# A nanobody interface on a GntR family regulator from *Streptomyces uncialis*

A single tyrosine gives this site its character: it lies on a strand of the target, flanked in the modelled complex by a valine, a phenylalanine and several arginines. The target was a GntR family transcriptional regulator from *Streptomyces uncialis*, possibly one domain of it. Members of this family typically bind DNA through a winged helix-turn-helix domain. The binder was a nanobody of 121 residues. Every structure and every binding outcome described here was computed; none was measured. Residues are numbered sequentially along each chain, so the nanobody numbers need not match antibody schemes.

Target sequence: MSYGPDDQIERDAPDAPYEQLAEILRARIARGDWKPDRALTAETRLSGEYKLSRPTIRRAIDALVDAGLVYRVPGRGAFVTARGAGGDT

Starting nanobody sequence: QVQLVESGGGLVQAGGSLRLSCAASGRTSSIAAFGWFRQAPGKEREFVAVVEWSTGETDYAHSVKGRFTISRDNAKNTVYLQMNSLKPEDTAVYYCAVLNDENEEPLFDYWGQGTQVTVSS

Modelled complex:
Amino acid sequence: MSYGPDDQIERDAPDAPYEQLAEILRARIARGDWKPDRALTAETRLSGEYKLSRPTIRRAIDALVDAGLVYRVPGRGAFVTARGAGGDT
Amino acid sequence: QVQLVESGGGLVQAGGSLRLSCAASGRTSSIAAFGWFRQAPGKEREFVAVVEWSTGETDYAHSVKGRFTISRDNAKNTVYLQMNSLKPEDTAVYYCAVLNDENEEPLFDYWGQGTQVTVSS
């Protein structure tokens, strides 16, 4: 189950949609779509982009938090770590 | 401009405790959150803990949950990090940072100079 940064969700795949999105977002982070310590795309925007419910988006982001690629600031959203962005810059 | 001063670092044996402080001065009225971050030698800076300033809500990196506690003193514009059950892998320079809500894109834009924490085995 390899996901690239431009992949879309496949409803019939064995991985749950939130797992697929977590891997897609991991690839986008590694590609540099978001800089370290800056906000990730808002959940409402991601919901529209991937056609997934807000709880599903949140679950995908939780997986990234558990992996140390993203952290949350309560009330402010999710932010990319320097580790997630793969750079010192 | 916001200036941040960390203190409380030092050398401690594994299993010990330290308490870090971070005091903010300057234009503090727009502070939305305080965060603690750390950078070990040869590694990328990583998130440790955050407190949202108005509500006091907190969150933690998985690796420190249950051992570290972030807290605040709103009157002094000061945040603390209580670090218990310290491990050698907690050895790092610890940085305080501020999320400012005056920017259209939220980011941690003010950072302290860092305080060294060394945990010996």

The tyrosine is target Y71. In the starting model it was met by three nanobody aromatics: F37 and F47 from the framework and F108 from CDR3. Beside it, V50 in CDR2 covered target V73, while E52 and E57 lay against target P74. Charge framed this greasy centre. E52 and D101 formed salt bridges with target R76, E105 paired with target R38, and framework R45 paired with target D37. Each design below was compared with the best one so far, called the parent.

## The third loop at target Y71

The first design carried the swap F108->W. In the starting nanobody, which served as the parent, F108 sat in CDR3 and packed against target Y71, V73 and F79. The modelled interface improved, and W108 was carried forward into the parent. The new side chain lay against target D37 and F79 and formed a hydrogen bond to Y71, though contact with V73 was lost. The likely gain was that tryptophan stayed aromatic while adding a polar N–H group.

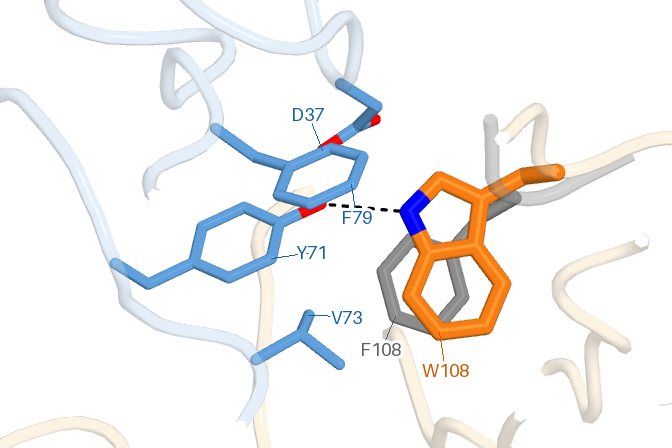
Close-up of F108->W, with the old side chain in gray, the new one in orange and target residues D37, Y71, V73 and F79 in blue. Dashes in these pictures mark polar contacts in a single prediction; only those that persist from model to model count as bonds in the text.

## The first and second loops around target V73, P74 and R76

Next came A33->I in CDR1, where the small alanine only just reached target V73. Predicted affinity hardly moved, and the parent was kept. I33 made fuller contact with V73 and R76, and V50 gained contact with P74, but E52 lost its salt bridge with R76. Extra nonpolar surface may have been offset by the lost charge pairing.

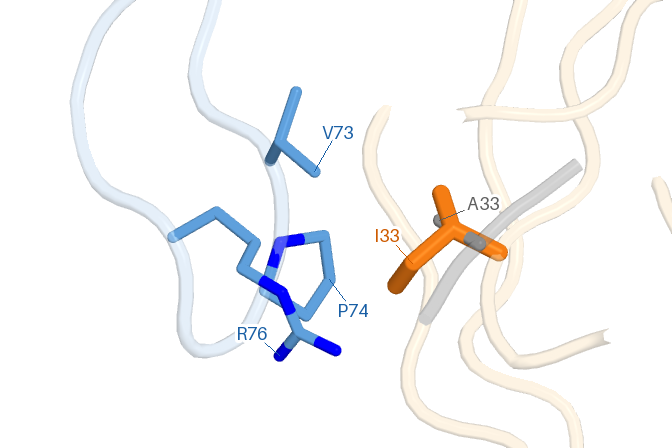
Close-up of A33->I with target residues V73, P74 and R76.

The swap E57->G was made in CDR2, where E57 rested against target P74. This design came out behind the parent in the prediction and was set aside. G57 made only slight contact with P74, and the nanobody shifted on the target. Glycine has no side chain with which to cover the proline, which probably contributed to the loss.

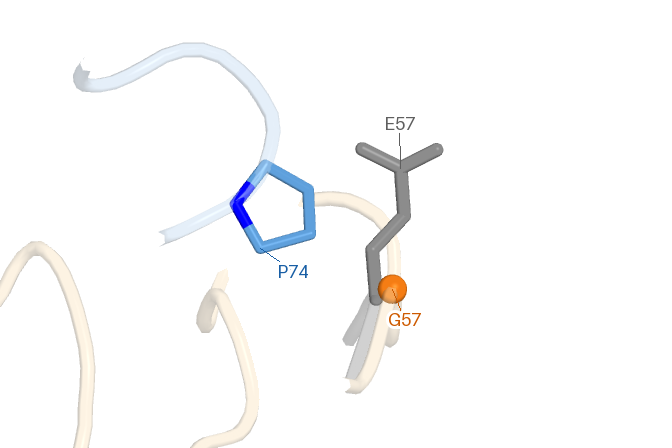
Close-up of E57->G with target residue P74.

In CDR1, A32 lay at the edge of target R76, making marginal contact. The swap A32->K left the modelled interface about as good as before, so the parent stood. K32 did reach R76 and lie along it. Any benefit from the longer side chain may have been cancelled by bringing two positive charges together.

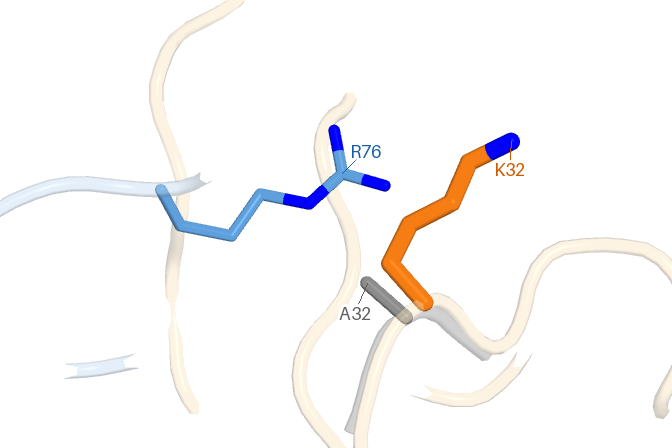
Close-up of A32->K with target residue R76.

## From target R38 across to V73 and R76

L107, in CDR3, packed on target R38, and the next design replaced it by the swap L107->F. Predicted affinity fell, and L107 was retained. F107 still packed on R38, so the listed contacts do not account for the drop.

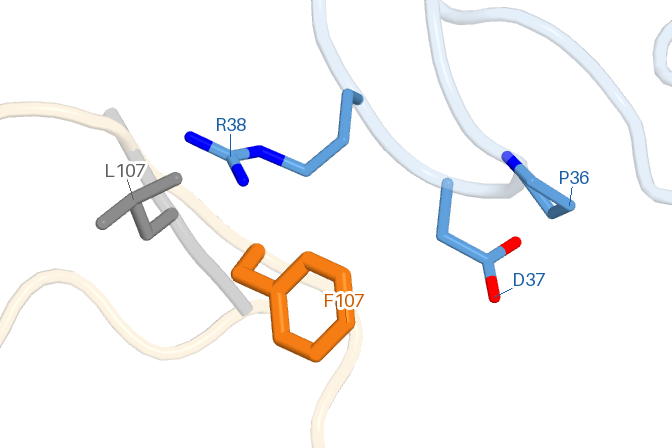
Close-up of L107->F with target residues P36, D37 and R38.

V50->R altered the centre of CDR2, where V50 had packed on target V73. The swap was predicted to diminish binding severely, and the parent was unchanged. The model gave no dependable placement for R50, so no new contacts can be described. A plausible reason is that a long, charged side chain suited the nonpolar valine poorly.

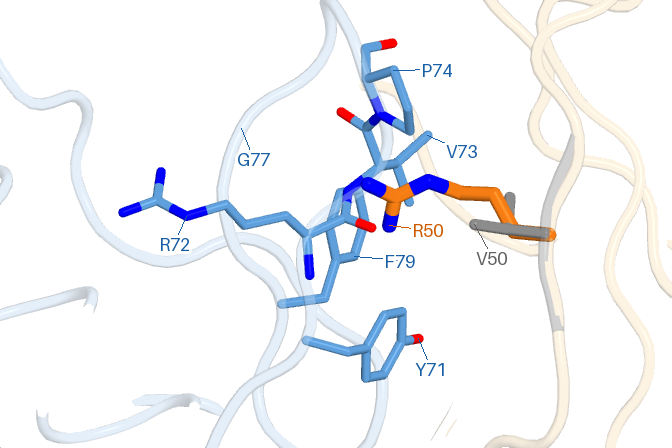
Close-up of V50->R, the variant laid onto the parent's pose, with target residues Y71, R72, V73, P74, G77 and F79.

Three swaps were then made together: V50->A, E57->Y and L107->G. In the parent, V50 covered target V73, E57 lay on P74, and L107 packed on R38. The modelled interface deteriorated badly, and none of the three was kept. Where the new residues would sit could not be settled with any assurance. The smaller side chains at 50 and 107 offered less surface to bury, a possible factor, but this design cannot divide the blame among its swaps.

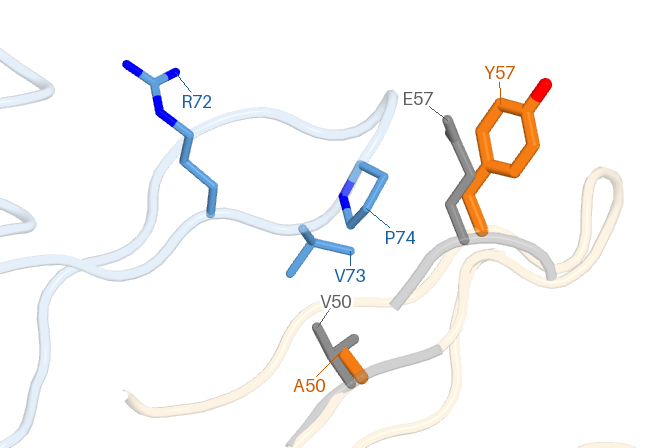
Close-up of V50->A and E57->Y with target residues R72, V73 and P74.

The swap A32->E returned to the CDR1 position at the margin of target R76. The design came out behind the parent, and A32 remained. E32 nonetheless packed on R76 and formed a salt bridge with it. Those contacts look favourable on paper, and they do not explain the predicted loss.

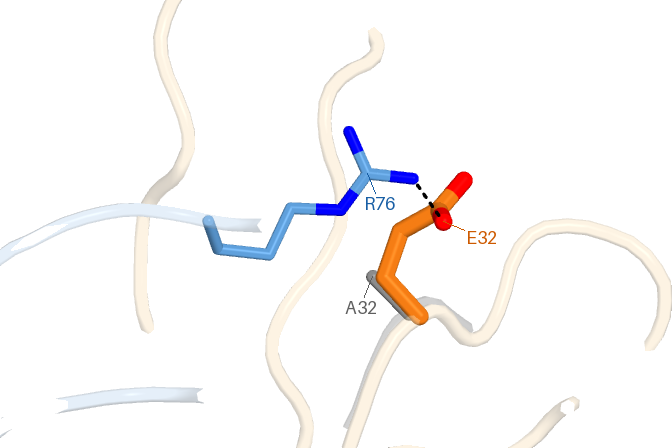
Close-up of A32->E with target residue R76.

E52, in CDR2, both packed on target P74 and formed a salt bridge with R76. The swap E52->Y put a neutral aromatic residue there. Predicted affinity dropped steeply, and E52 was kept. Y52 had no trustworthy position in the model. Tyrosine carries no negative charge to pair with the arginine, which may be much of the reason.

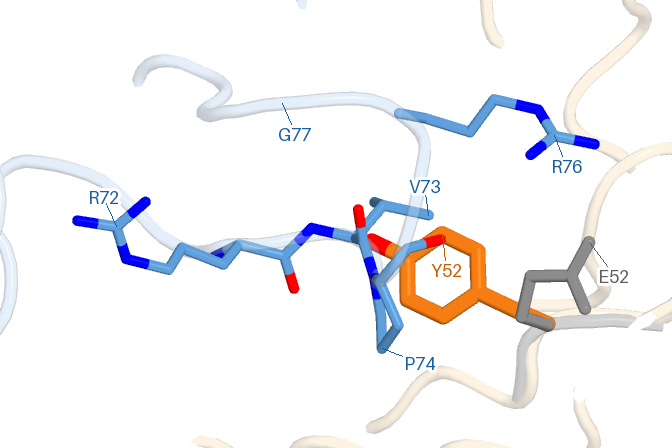
Close-up of E52->Y, the variant laid onto the parent's pose, with target residues R72, V73, P74, R76 and G77.

In CDR3, P106 packed on target F79, and the next swap was P106->I. It was predicted to diminish binding, so the proline stayed. The model did not fix I106 against the target with confidence. Isoleucine is also nonpolar, so hydrophobicity alone does not explain the result; the loss of proline's rigidity is one possibility.

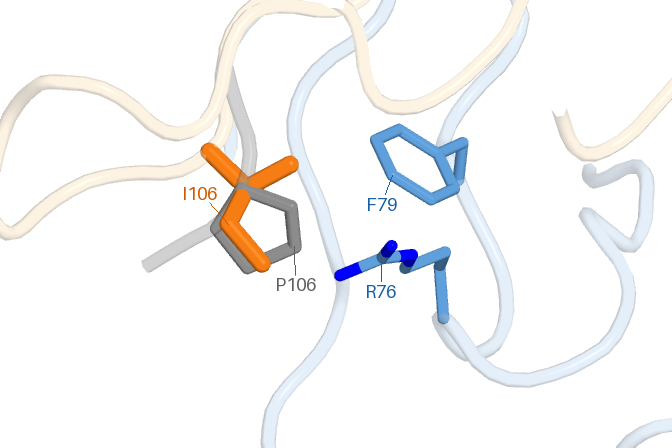
Close-up of P106->I with target residues R76 and F79.

## Around target R72 and R38

D59, near the end of CDR2, came only marginally close to target R72. The swap D59->N exchanged its acid for a neutral amide of similar size. The modelled interface improved, and N59 joined W108 in the parent. The N59 side chain formed a hydrogen bond to the backbone of R72 and also packed on P74. These added contacts, made by a side chain that is polar but uncharged, are the likely source of the gain.

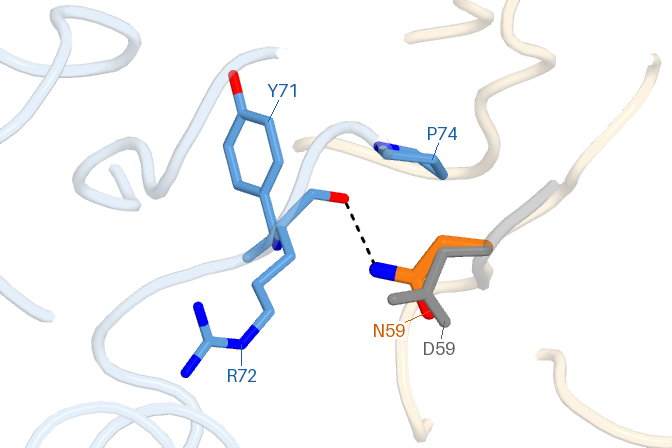
Close-up of D59->N with target residues Y71, R72 and P74.

With that parent, L107->G was tried as a single swap. L107 still packed on target R38. The design came out behind in the prediction, and leucine was kept. G107 made only faint contact with R38, and neighbouring P106 lost its packing on F79. The removal of a nonpolar side chain probably weakened this part of the loop.

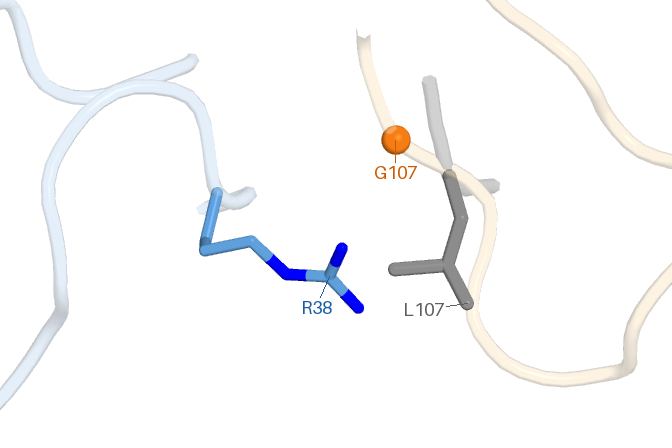
Close-up of L107->G with target residue R38.

D109, also in CDR3, had no steady contact with the target in this parent. The swap D109->Y produced no clear change in predicted affinity, and the parent stayed as it was. Y109 had no steady target contact either, which fits the flat outcome.

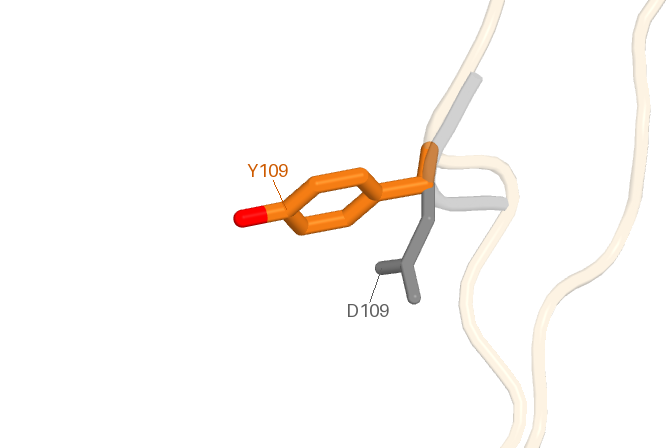
Close-up of D109->Y, with no target residue near enough to be drawn.

The next design combined S54->T, L107->G and W108->F. In the parent, S54 in CDR2 had no steady target contact, L107 packed on target R38, and W108 packed on D37 and F79 while hydrogen bonding to Y71. The design came out ahead in the prediction, and all three swaps were carried forward alongside N59. T54 grazed R76, and G107 lightly touched D37, R38 and F79. F108 packed on D37, Y71, V73 and F79, with a backbone-to-backbone hydrogen bond to D37. Elsewhere, E44 gained packing on R83 and G87, and the backbone of E105 hydrogen bonded to R38. The broader aromatic contact at 108 may have helped, but the gain belongs to the combination.

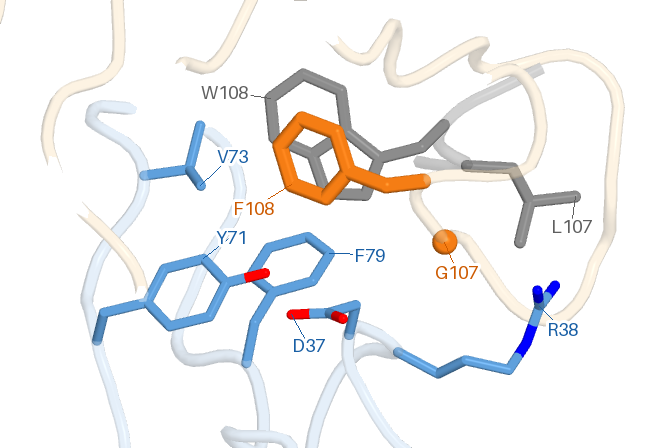
Close-up of W108->F and L107->G with target residues D37, R38, Y71, V73 and F79.

## The acidic contact with target R76 and the third loop at D37 and R38

D101, in CDR3, held a salt bridge with target R76. The swap D101->E lengthened the side chain by one carbon while keeping its charge. Predicted affinity was essentially level, and D101 was retained. E101 formed the same salt bridge, although E44 lost its packing on G87. The preserved charge probably explains why so little changed.

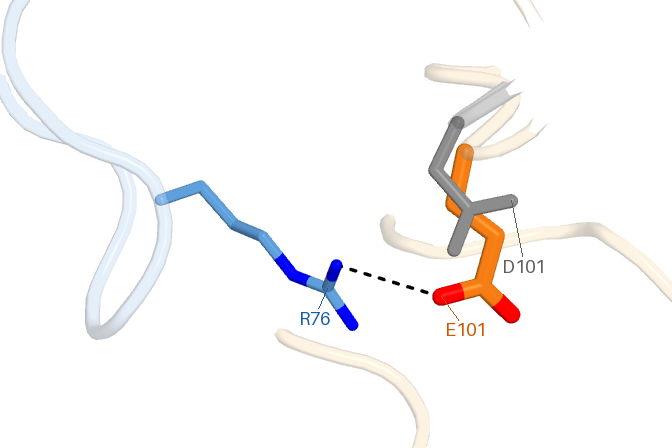
Close-up of D101->E with target residue R76.

F108->D addressed the CDR3 position that, in this parent, packed on target D37, Y71, V73 and F79 and hydrogen bonded backbone to backbone with D37. The modelled interface deteriorated drastically, and F108 was kept. D108 could not be placed with confidence. A small, negatively charged side chain could not replace the aromatic surface, and it would also have introduced a charge like that of D37; either may have contributed.

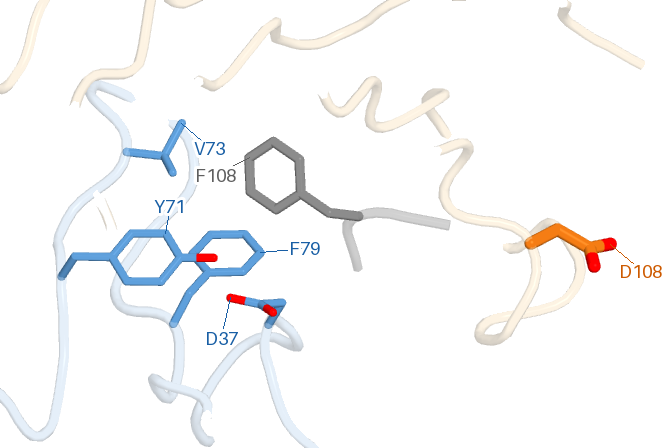
Close-up of F108->D, the variant laid onto the parent's pose, with target residues D37, Y71, V73 and F79.

The last design carried D109->Y in the newer parent, where D109 formed a salt bridge with target R38. The swap was predicted to boost binding, and Y109 was carried forward. Y109 packed on R38 in place of the salt bridge, while E44 lost its contact with G87 and the E105 backbone lost its hydrogen bond to R38. Packing between the tyrosine ring and the arginine may have outweighed those losses.

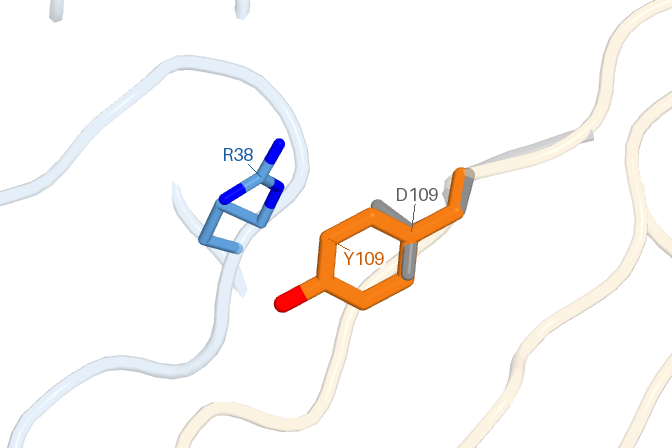
Close-up of D109->Y with target residue R38.

This was the best design overall, and it came out far ahead of the starting nanobody in the prediction. It differed from the start by S54->T, D59->N, L107->G and D109->Y; position 108 had returned to phenylalanine.

Final nanobody sequence: QVQLVESGGGLVQAGGSLRLSCAASGRTSSIAAFGWFRQAPGKEREFVAVVEWTTGETNYAHSVKGRFTISRDNAKNTVYLQMNSLKPEDTAVYYCAVLNDENEEPGFYYWGQGTQVTVSS

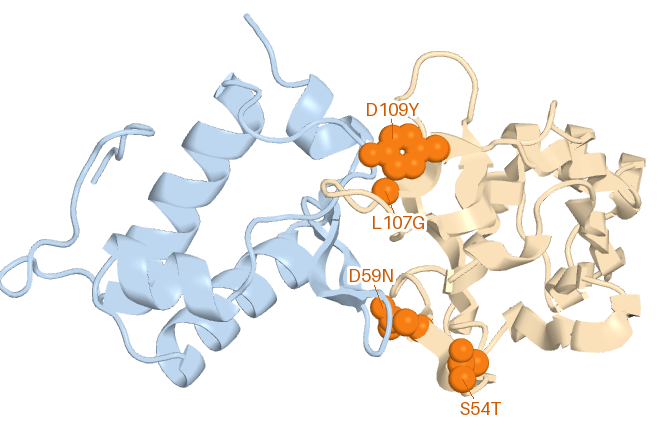
The whole final complex, with the target in pale blue, the nanobody in pale orange and the side chains that differ from the start as orange spheres.

## What this target wants from a binder

The predictions favored an aromatic side chain at nanobody position 108, over target Y71, V73 and F79. Tryptophan and phenylalanine each appeared in improved designs, in different surroundings, whereas aspartate was strongly disfavored. Valine at 50 suited target V73, and arginine there was to be avoided; alanine was tried only within a failed combination. Framework F37 and F47 also lay on Y71 in the final model, but neither was tested by a swap.

Target R76 called for acids at 52 and 101. Tyrosine was a poor replacement for E52, while aspartate and glutamate served about equally at 101. More acid was not automatically better: glutamate at 32 lowered predicted affinity despite its salt bridge, whereas lysine there was neutral. Isoleucine at 33 brought no clear gain.

Near target P74, the predictions favored keeping E57 rather than glycine, and using asparagine at 59, where it also reached the backbone of R72. Proline at 106 was preferred to isoleucine.

Around target R38, context mattered. Phenylalanine at 107 was unfavorable, and glycine was unfavorable alone yet part of a successful combination, so no simple rule holds there. Threonine at 54 was never tested by itself. Tyrosine at 109 helped only in the later parent, where it reached R38. The broad preference was for a nonpolar, largely aromatic centre, acids facing R76, and loop changes judged together with their neighbours.